Interviewer: The target is an iron-sulfur cluster biosynthesis family protein.

Target sequence: MKIVWSPDAVQELRARYGSDIEAFRLVYDTEGCGCAVNGVPALWAVTESAPGEIRADSEPFVLWHDPRHALYFDETLRIDFRADTNSFRLASDNQIYTSRMVLADRREQAEPAAR

Starting minibinder: SLPKKGVLEMFLGFARRVKKLGLPLSNKELYDILVAKVRNRFKDESEEEIQELLKVASSLFVFYFVMGVKSEEAVREFFRENFQ

In silico complex, binder last:
């Protein structure tokens, strides 16, 4: 999986999460756990990976994703920011996955405690 | 039709990804992912049209993954003969 971040997306994410933000997670909830809308991707600011996640080919941010969901997406994904709608878009050359990607800050939940 | 051609190209991209990634997924798991991709890609179409597109995807899946004919050229020929 490769992630292409538009310059506007990079600038906006740094504005929202700090100039030192390094990593995100692409979240795709197929099971309705309540963490994101079922079948709709979300982007979480994070400090480290969760168990079983792998790193995408991504610059300037590290992007963690679940390999079980990698096949849902085309190989190359674009994350753009649209100032006119104040929203992030996740798309490939073949489709738009969401025009209003949900963002969340999960850096303070870097590890779900053993439950 | 153009939507059915869209399913063909989506399927071929999916098959390339499966081959490249080498994930230990069953045919059922792969098929469930393919169904979800078709439904999301064509979510603005009627349920009747979505069902026709799922028949195309299912036929391509059986041909490629179940029968094991793992050639993009063969898949395109199969599509042309059966859905054009």
């Amino acid at each position: 999986m490769k992630i292409v971040w538009s310059p506007d997306a990079v600038q906006e994410l740094r504005a929202r999460y700090g100039s030192d933000i390094e990593a995100f997670r692409l979240v795709y909830d197929t099971e309705g756990c309540g963490c994101a809308v079922n079948g709709v991707p979300a982007l979480w600011a994070v400090t480290e990976s969760a168990p079983g996640e792998i790193r995408a080919d991504s610059e300037p941010f590290v992007l963690w994703h679940d390999p079980r969901h990698a096949l849902y997406f085309d190989e190359t994904l674009r994350i753009d920011f649209r100032a006119d709608t104040n929203s992030f878009r996740l798309a490939s050359d073949n489709q738009i996955y969401t025009s209003r990607m949900v963002l969340a800050d999960r850096r303070e939940q870097a590890e779900p405690a053993a439950r | 039709s153009l939507p059915k051609k869209g399913v063909l190209e989506m399927f071929l991209g999916f098959a390339r990804r499966v081959k490249k990634l080498g994930l230990p997924l069953s045919n059922k798991e792969l098929y469930d992912i393919l169904v979800a991709k078709v439904r999301n890609r064509f979510k603005d179409e009627s349920e009747e049209e979505i069902q026709e597109l799922l028949k195309v995807a299912s036929s391509l899946f059986v041909f490629y993954f179940v029968m094991g004919v793992k050639s993009e050229e063969a898949v395109r020929e199969f599509f042309r003969e059966n859905f054009q």

All structures and binding outcomes here are computed, not measured.

The first trial makes the binder replacements F14H, K20Y, L30V and R41A. What happens?

Designer: The variant is predicted to bind more weakly, so the starting design remains the template, the best design so far. In its first helix, F14 rests on target L71 and K20 forms a salt bridge with target E75. In its second, L30 grazes target L71 and R41 hydrogen-bonds to the target's N94 backbone. Removing both positive side chains may cost those polar contacts, but the variant cannot be placed reliably.

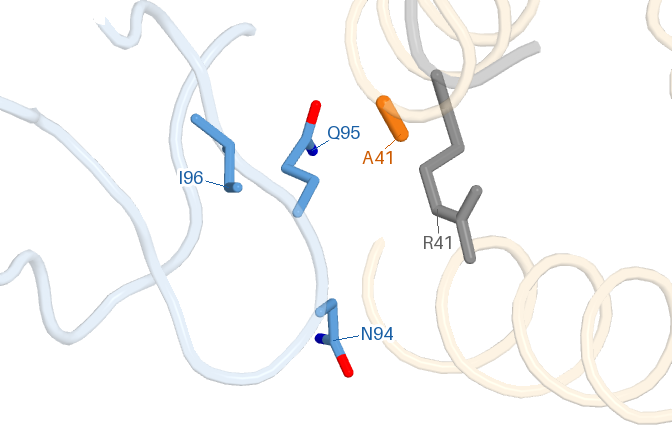
R41A near target N94, Q95 and I96, with the old side chain gray, the new one orange and target residues blue. Each close-up shows one of several predicted models, with close polar atoms joined by dashes; the description keeps to bonds found in a majority of the models.

Interviewer: What about M10I, F14R and R17D, all in the first helix?

Designer: That comes out far behind in the prediction, with no trustworthy pose. Binder R17 normally hydrogen-bonds to the backbone of target A70 and F73 and lies against target D74 and E75. Aspartate would plausibly be repelled by that acidic pair, while F14R puts a charge beside the target's hydrophobic L71.

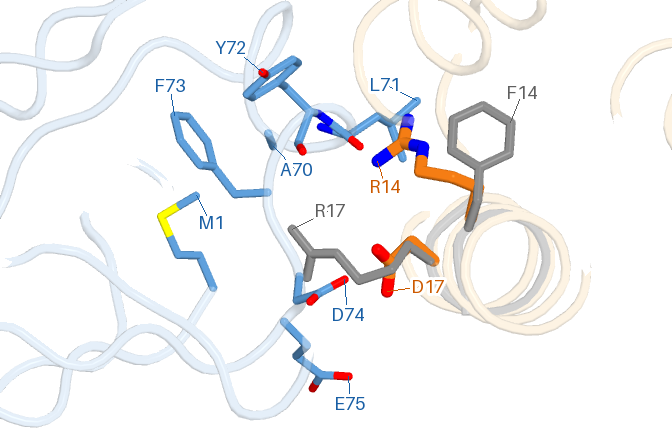
R17D and F14R laid onto the template's pose, near target A70 through E75.

Interviewer: And F14L, L23I, K37Y and N40W?

Designer: This is expected to be a much weaker binder. In the template's second helix, K37 hydrogen-bonds to the backbone of target L71 and Y72, which a rigid tyrosine may be unable to reach. F14L and L23I also reshape the cover over target L71. The new contacts are uncertain, so no single replacement takes the blame.

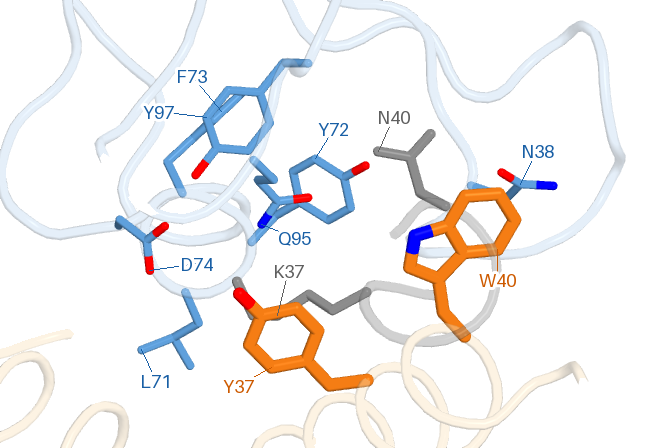
K37Y and N40W near target L71, Y72, Q95 and Y97.

Interviewer: How do L25F, K37N and V66I fare?

Designer: The design is predicted to bind far more tightly, and all three enter the template. Binder loop residue L25 only brushes target L71, whereas phenylalanine settles against target R68 and L71. The shorter N37 keeps the hydrogen bond to the target's L71 backbone but gives up target Y72. I66, in the third helix, makes no steady contact.

Elsewhere, binder N40 gains hydrogen bonds to target Q95 and the I96 backbone, and binder K43 also reaches that backbone, although R17 loses its bond to target A70. Fuller packing and this polar grip probably both help, but their shares cannot be separated.

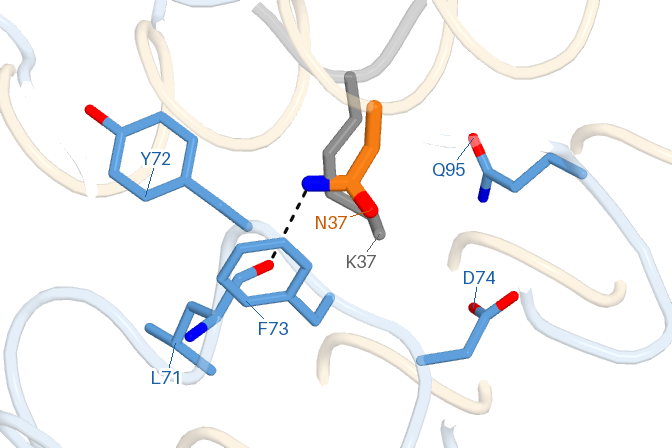
K37N near target L71, Y72, F73, D74 and Q95.

Interviewer: Next come L30Y, I33L, A36L and R41Y, in the second helix.

Designer: Predicted binding is much weaker, and the placement is unresolved. Template I33 and A36 fit against target Y72, so altered branching and extra bulk may spoil that fit. R41Y also removes the arginine that hydrogen-bonds to the target's N94 backbone.

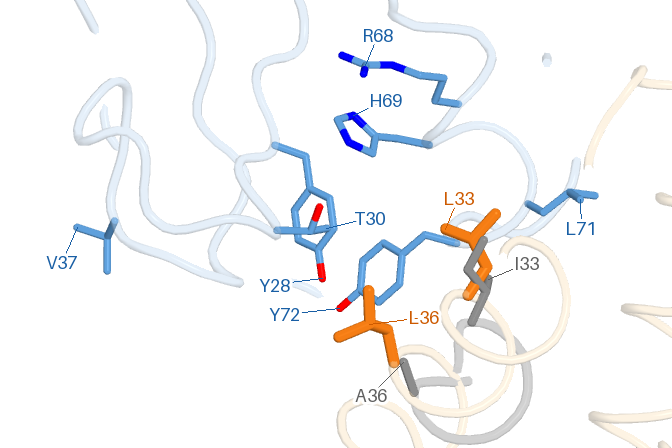
I33L and A36L near target Y28, V37, L71 and Y72.

Interviewer: What do F25L, N37Q and N40Q do?

Designer: They come out behind in the prediction. Binder L25 only skims target R68 and L71, and Q40 lacks the asparagine's hydrogen bonds to target Q95 and I96. Q37 keeps its bond to the target backbone and adds contact with target Y72, but binder F14 and K43 lose their contacts. This fits a useful role for the ring at 25, without isolating it.

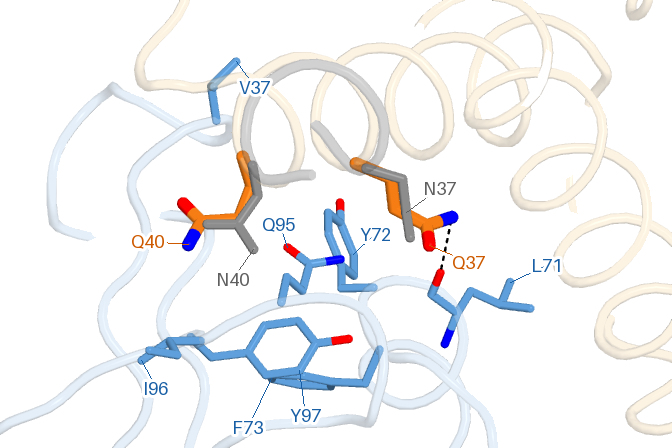
N37Q and N40Q near target L71, Y72 and Q95 through Y97.

Interviewer: And R17L, A36V and R41K?

Designer: The variant is predicted to bind far more weakly. Binder L17 leans on target L71, abandoning arginine's hydrogen bond to the target's F73 backbone and its contacts with D74 and E75. V36 still meets target Y72. K41 holds the target's N94 backbone but loses Q95, and binder N40 loses its hydrogen bonds. Hydrophobic contact seems a poor exchange for these polar anchors.

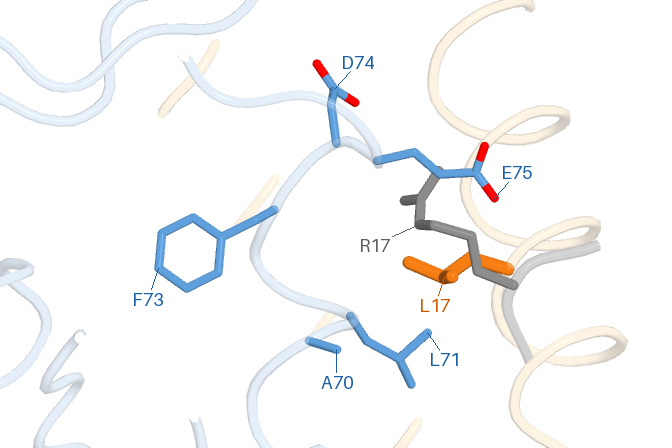
R17L near target A70, L71, F73, D74 and E75.

Interviewer: What is the outcome for A36L, N40S and K43R?

Designer: A much weaker binder is expected, with no dependable geometry. In the template, N40 and loop residue K43 both hydrogen-bond to the backbone of target I96, on a strand. Serine may be too short to do so, arginine presents its donors differently from lysine, and leucine may fit poorly against target Y72.

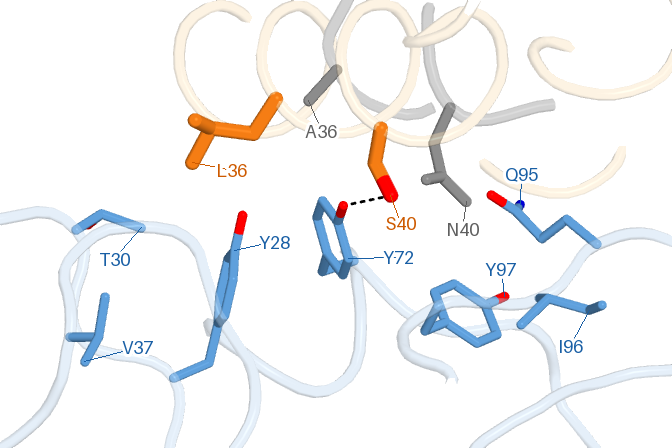
N40S and A36L near target Y72, Q95, I96 and Y97.

Interviewer: Suppose the replacements are K20R, N37W and K43I.

Designer: That trial falls far behind in the prediction, and its contacts cannot be read reliably. Arginine could in principle preserve the salt bridge to target E75. Isoleucine, however, has no side-chain donor for the target's I96 backbone, and tryptophan may be too large where binder N37 meets the backbone of target L71.

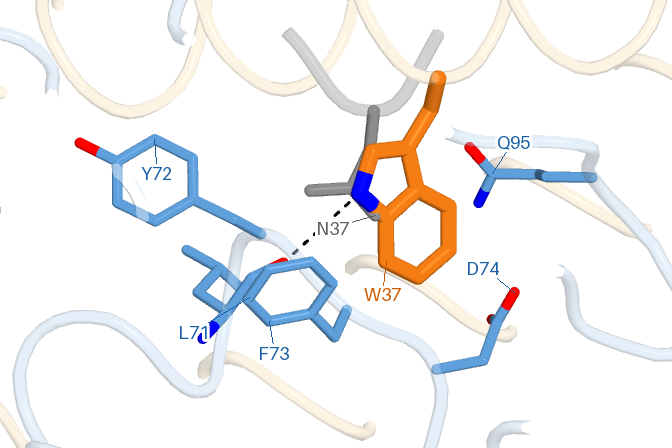
N37W near target L71, Y72, F73, D74 and Q95.

Interviewer: How about F14L, L23Q and L30I?

Designer: This variant is predicted to bind more weakly. The replaced positions keep their partners: L14 touches target L71, loop residue Q23 touches target P67, and I30 remains marginal. Around them, binder R17 and N37 shift their contacts and K43 loses its bond to target I96. That rearrangement may matter, since the direct contacts explain little.

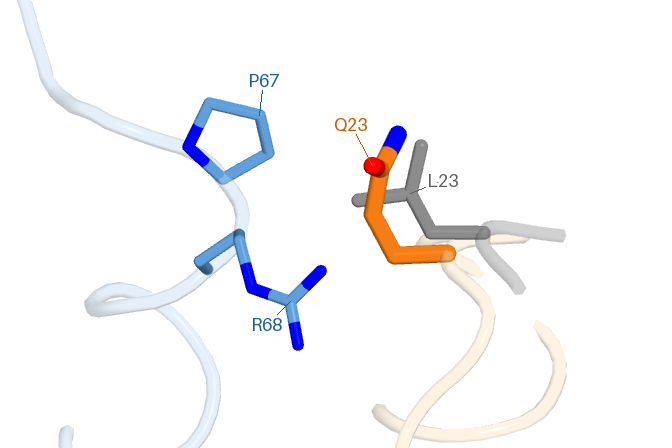
L23Q near target P67 and R68.

Interviewer: What follows from N40Q, E49M and K70E?

Designer: The design is expected to be a stronger binder and becomes the template. Binder Q40 keeps the hydrogen bonds to target Q95 and I96 and, being one carbon longer, also lies against target Y97. M49 in the third helix and E70 in a loop have no lasting target contact. The extra reach is a plausible cause, though glutamine hardly engages that strand when paired with F25L and N37Q, so context seems to matter.

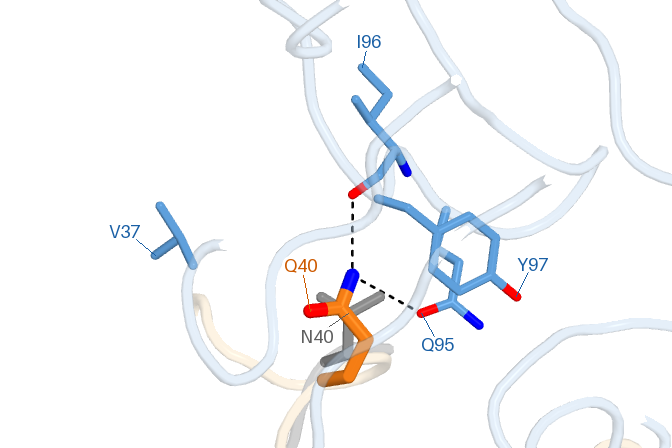
N40Q near target V37, Q95, I96 and Y97.

Interviewer: Then R17T, E29Q and L30F?

Designer: They come out far behind in the prediction, without a settled pose. Threonine is probably too short to replace binder R17 at the target's F73 backbone, and it offers no positive charge to target D74 and E75. Second-helix positions 29 and 30 have little or no target contact in the template, but could contribute indirectly.

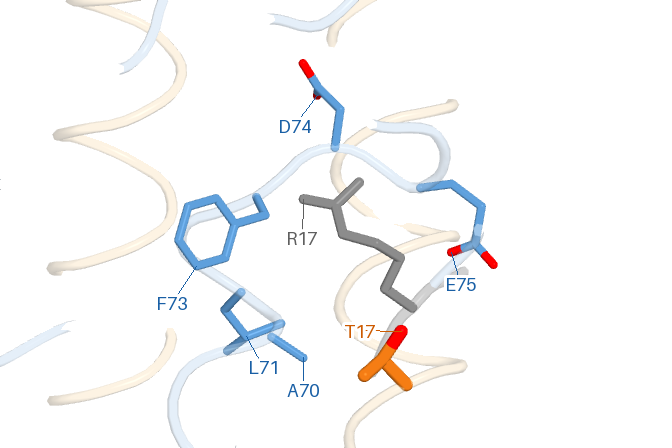
R17T near target A70, L71, F73, D74 and E75.

Interviewer: What about P3L, R39H, M67L and E81R?

Designer: This design comes out ahead in the prediction, and all four join the template. H39, in the second helix, gains a glancing contact with target N38. The others, in the first, third and fourth helices, have no steady target contact before or after. The contacts do not explain the gain.

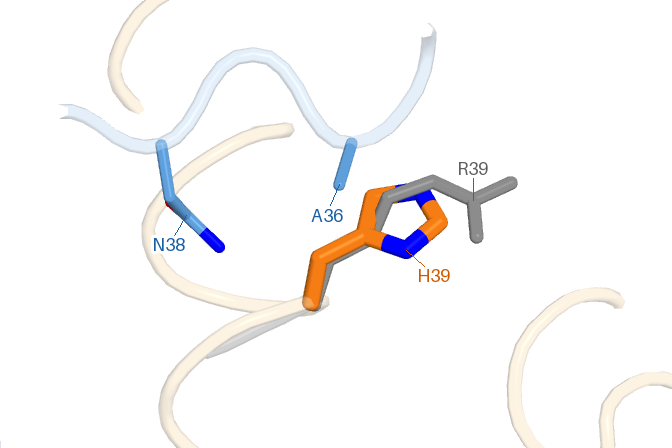
R39H near target A36 and N38.

Interviewer: And F14V, L21F, F25W and R41H?

Designer: The variant is predicted to bind much more weakly, and its position is uncertain. Template F14, L21 and F25 surround target L71, with L21 also meeting target P67 and A70. Shrinking one side chain while enlarging two may distort that cradle, and histidine may not reproduce binder R41's fit along target N94 and Q95.

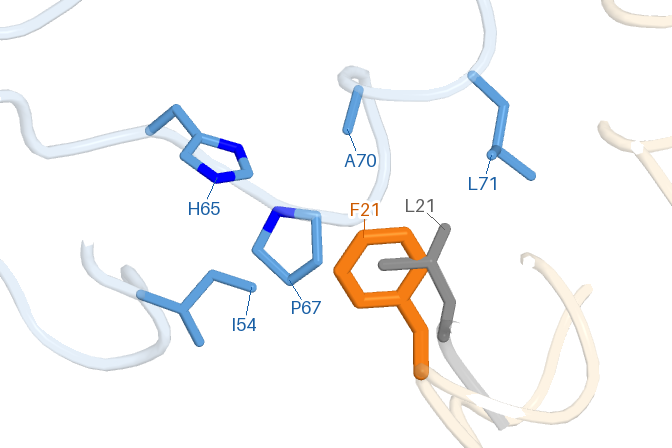
L21F near target I54, H65, P67, A70 and L71.

Interviewer: How does the trial with R17Y, F25M, A36H and Q40L go?

Designer: It is expected to give a far weaker binder. No reliable complex emerges, so I can only infer why. Tyrosine removes the positive charge beside target D74 and E75, methionine removes the ring against target R68 and L71, and leucine's side chain cannot hydrogen-bond to target Q95 or I96.

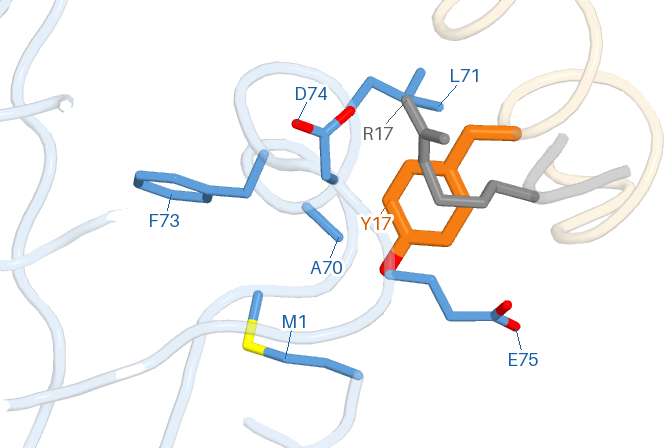
R17Y near target A70, L71, F73, D74 and E75.

Interviewer: What happens with A15V, N27P and Q40N?

Designer: The variant lands far behind in the prediction. Binder N40 retains the hydrogen bonds but loses target Y97, while R41 gains a bond to the target's N94 backbone. That hardly explains so large a drop. V15 and P27 make no steady target contact, but might disturb the first and second helices.

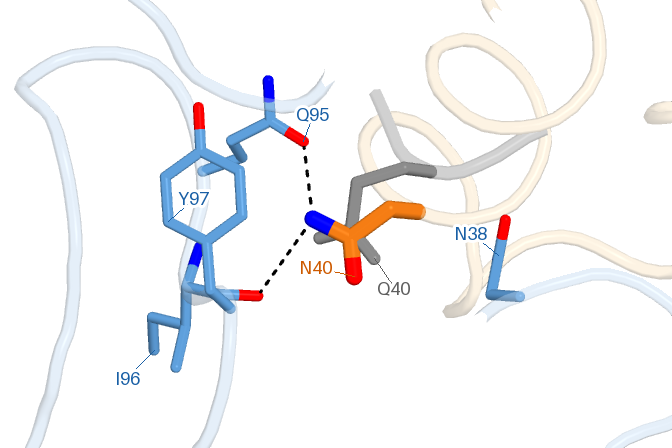
Q40N near target N38, Q95, I96 and Y97.

Interviewer: And A36H, H39K, Q40N and E52K?

Designer: This is predicted to bind about as tightly as the template, which stays. Binder H36 keeps target Y72 and adds packing and a hydrogen bond with target Y28, while binder N37 also meets Y72. N40 loses the hydrogen bonds to the target strand, and K39 and third-helix K52 make no steady contact. Gains and losses may cancel, so neither A36H nor Q40N appears ruinous in every setting.

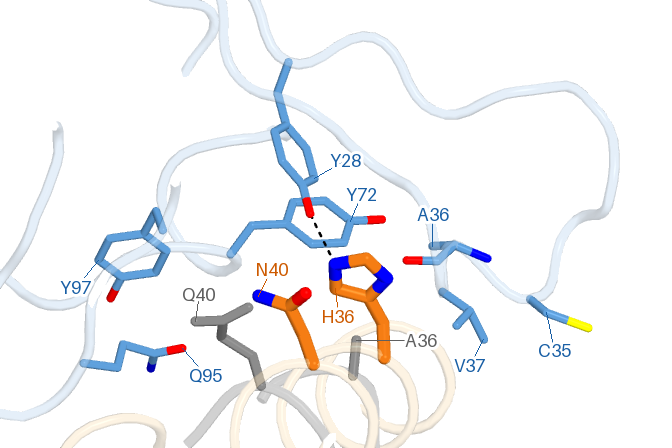
A36H and Q40N near target Y28, Y72, Q95 and Y97.

Interviewer: Which design is best overall?

Designer: The one carrying P3L, L25F, K37N, R39H, N40Q, E49M, V66I, M67L, K70E and E81R. It is predicted to bind far more tightly than the start, with a confidently modelled interface.

Final sequence: SLLKKGVLEMFLGFARRVKKLGLPFSNKELYDILVANVHQRFKDESEEMIQELLKVASSLFVFYFILGVESEEAVREFFRRNFQ

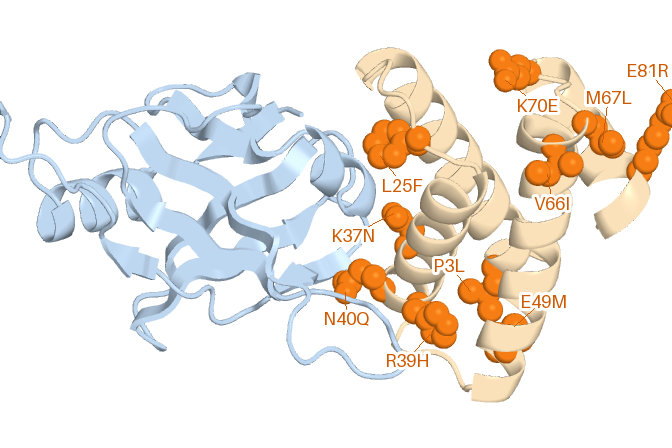
The final complex, with the target pale blue, the binder pale orange and side chains that differ from the start as orange spheres.

Interviewer: What does this target want from a binder?

Designer: The predictions favor a hydrophobic cradle around the target helix bearing P67, L71 and Y72, built from binder F14, V18, L21, L23, I33, A36 and an aromatic F25.

They also favor polar anchors around it. Long, positive R17 reaches the target's F73 backbone, K20 pairs with target E75, E29 pairs with target R68, and the small amide N37 bonds to the target's L71 backbone. Binder Q40, R41 and K43 hold target N94 through Y97, with glutamine offering both hydrogen bonds and reach.

The predictions disfavor sets of replacements that remove binder R17, resize the cradle at 14 or 21, put a large aromatic at 37 or leucine at 36, or strip the amide from 40 or the positive side chains from 41 and 43. Since every trial combines replacements, these are patterns, not isolated effects.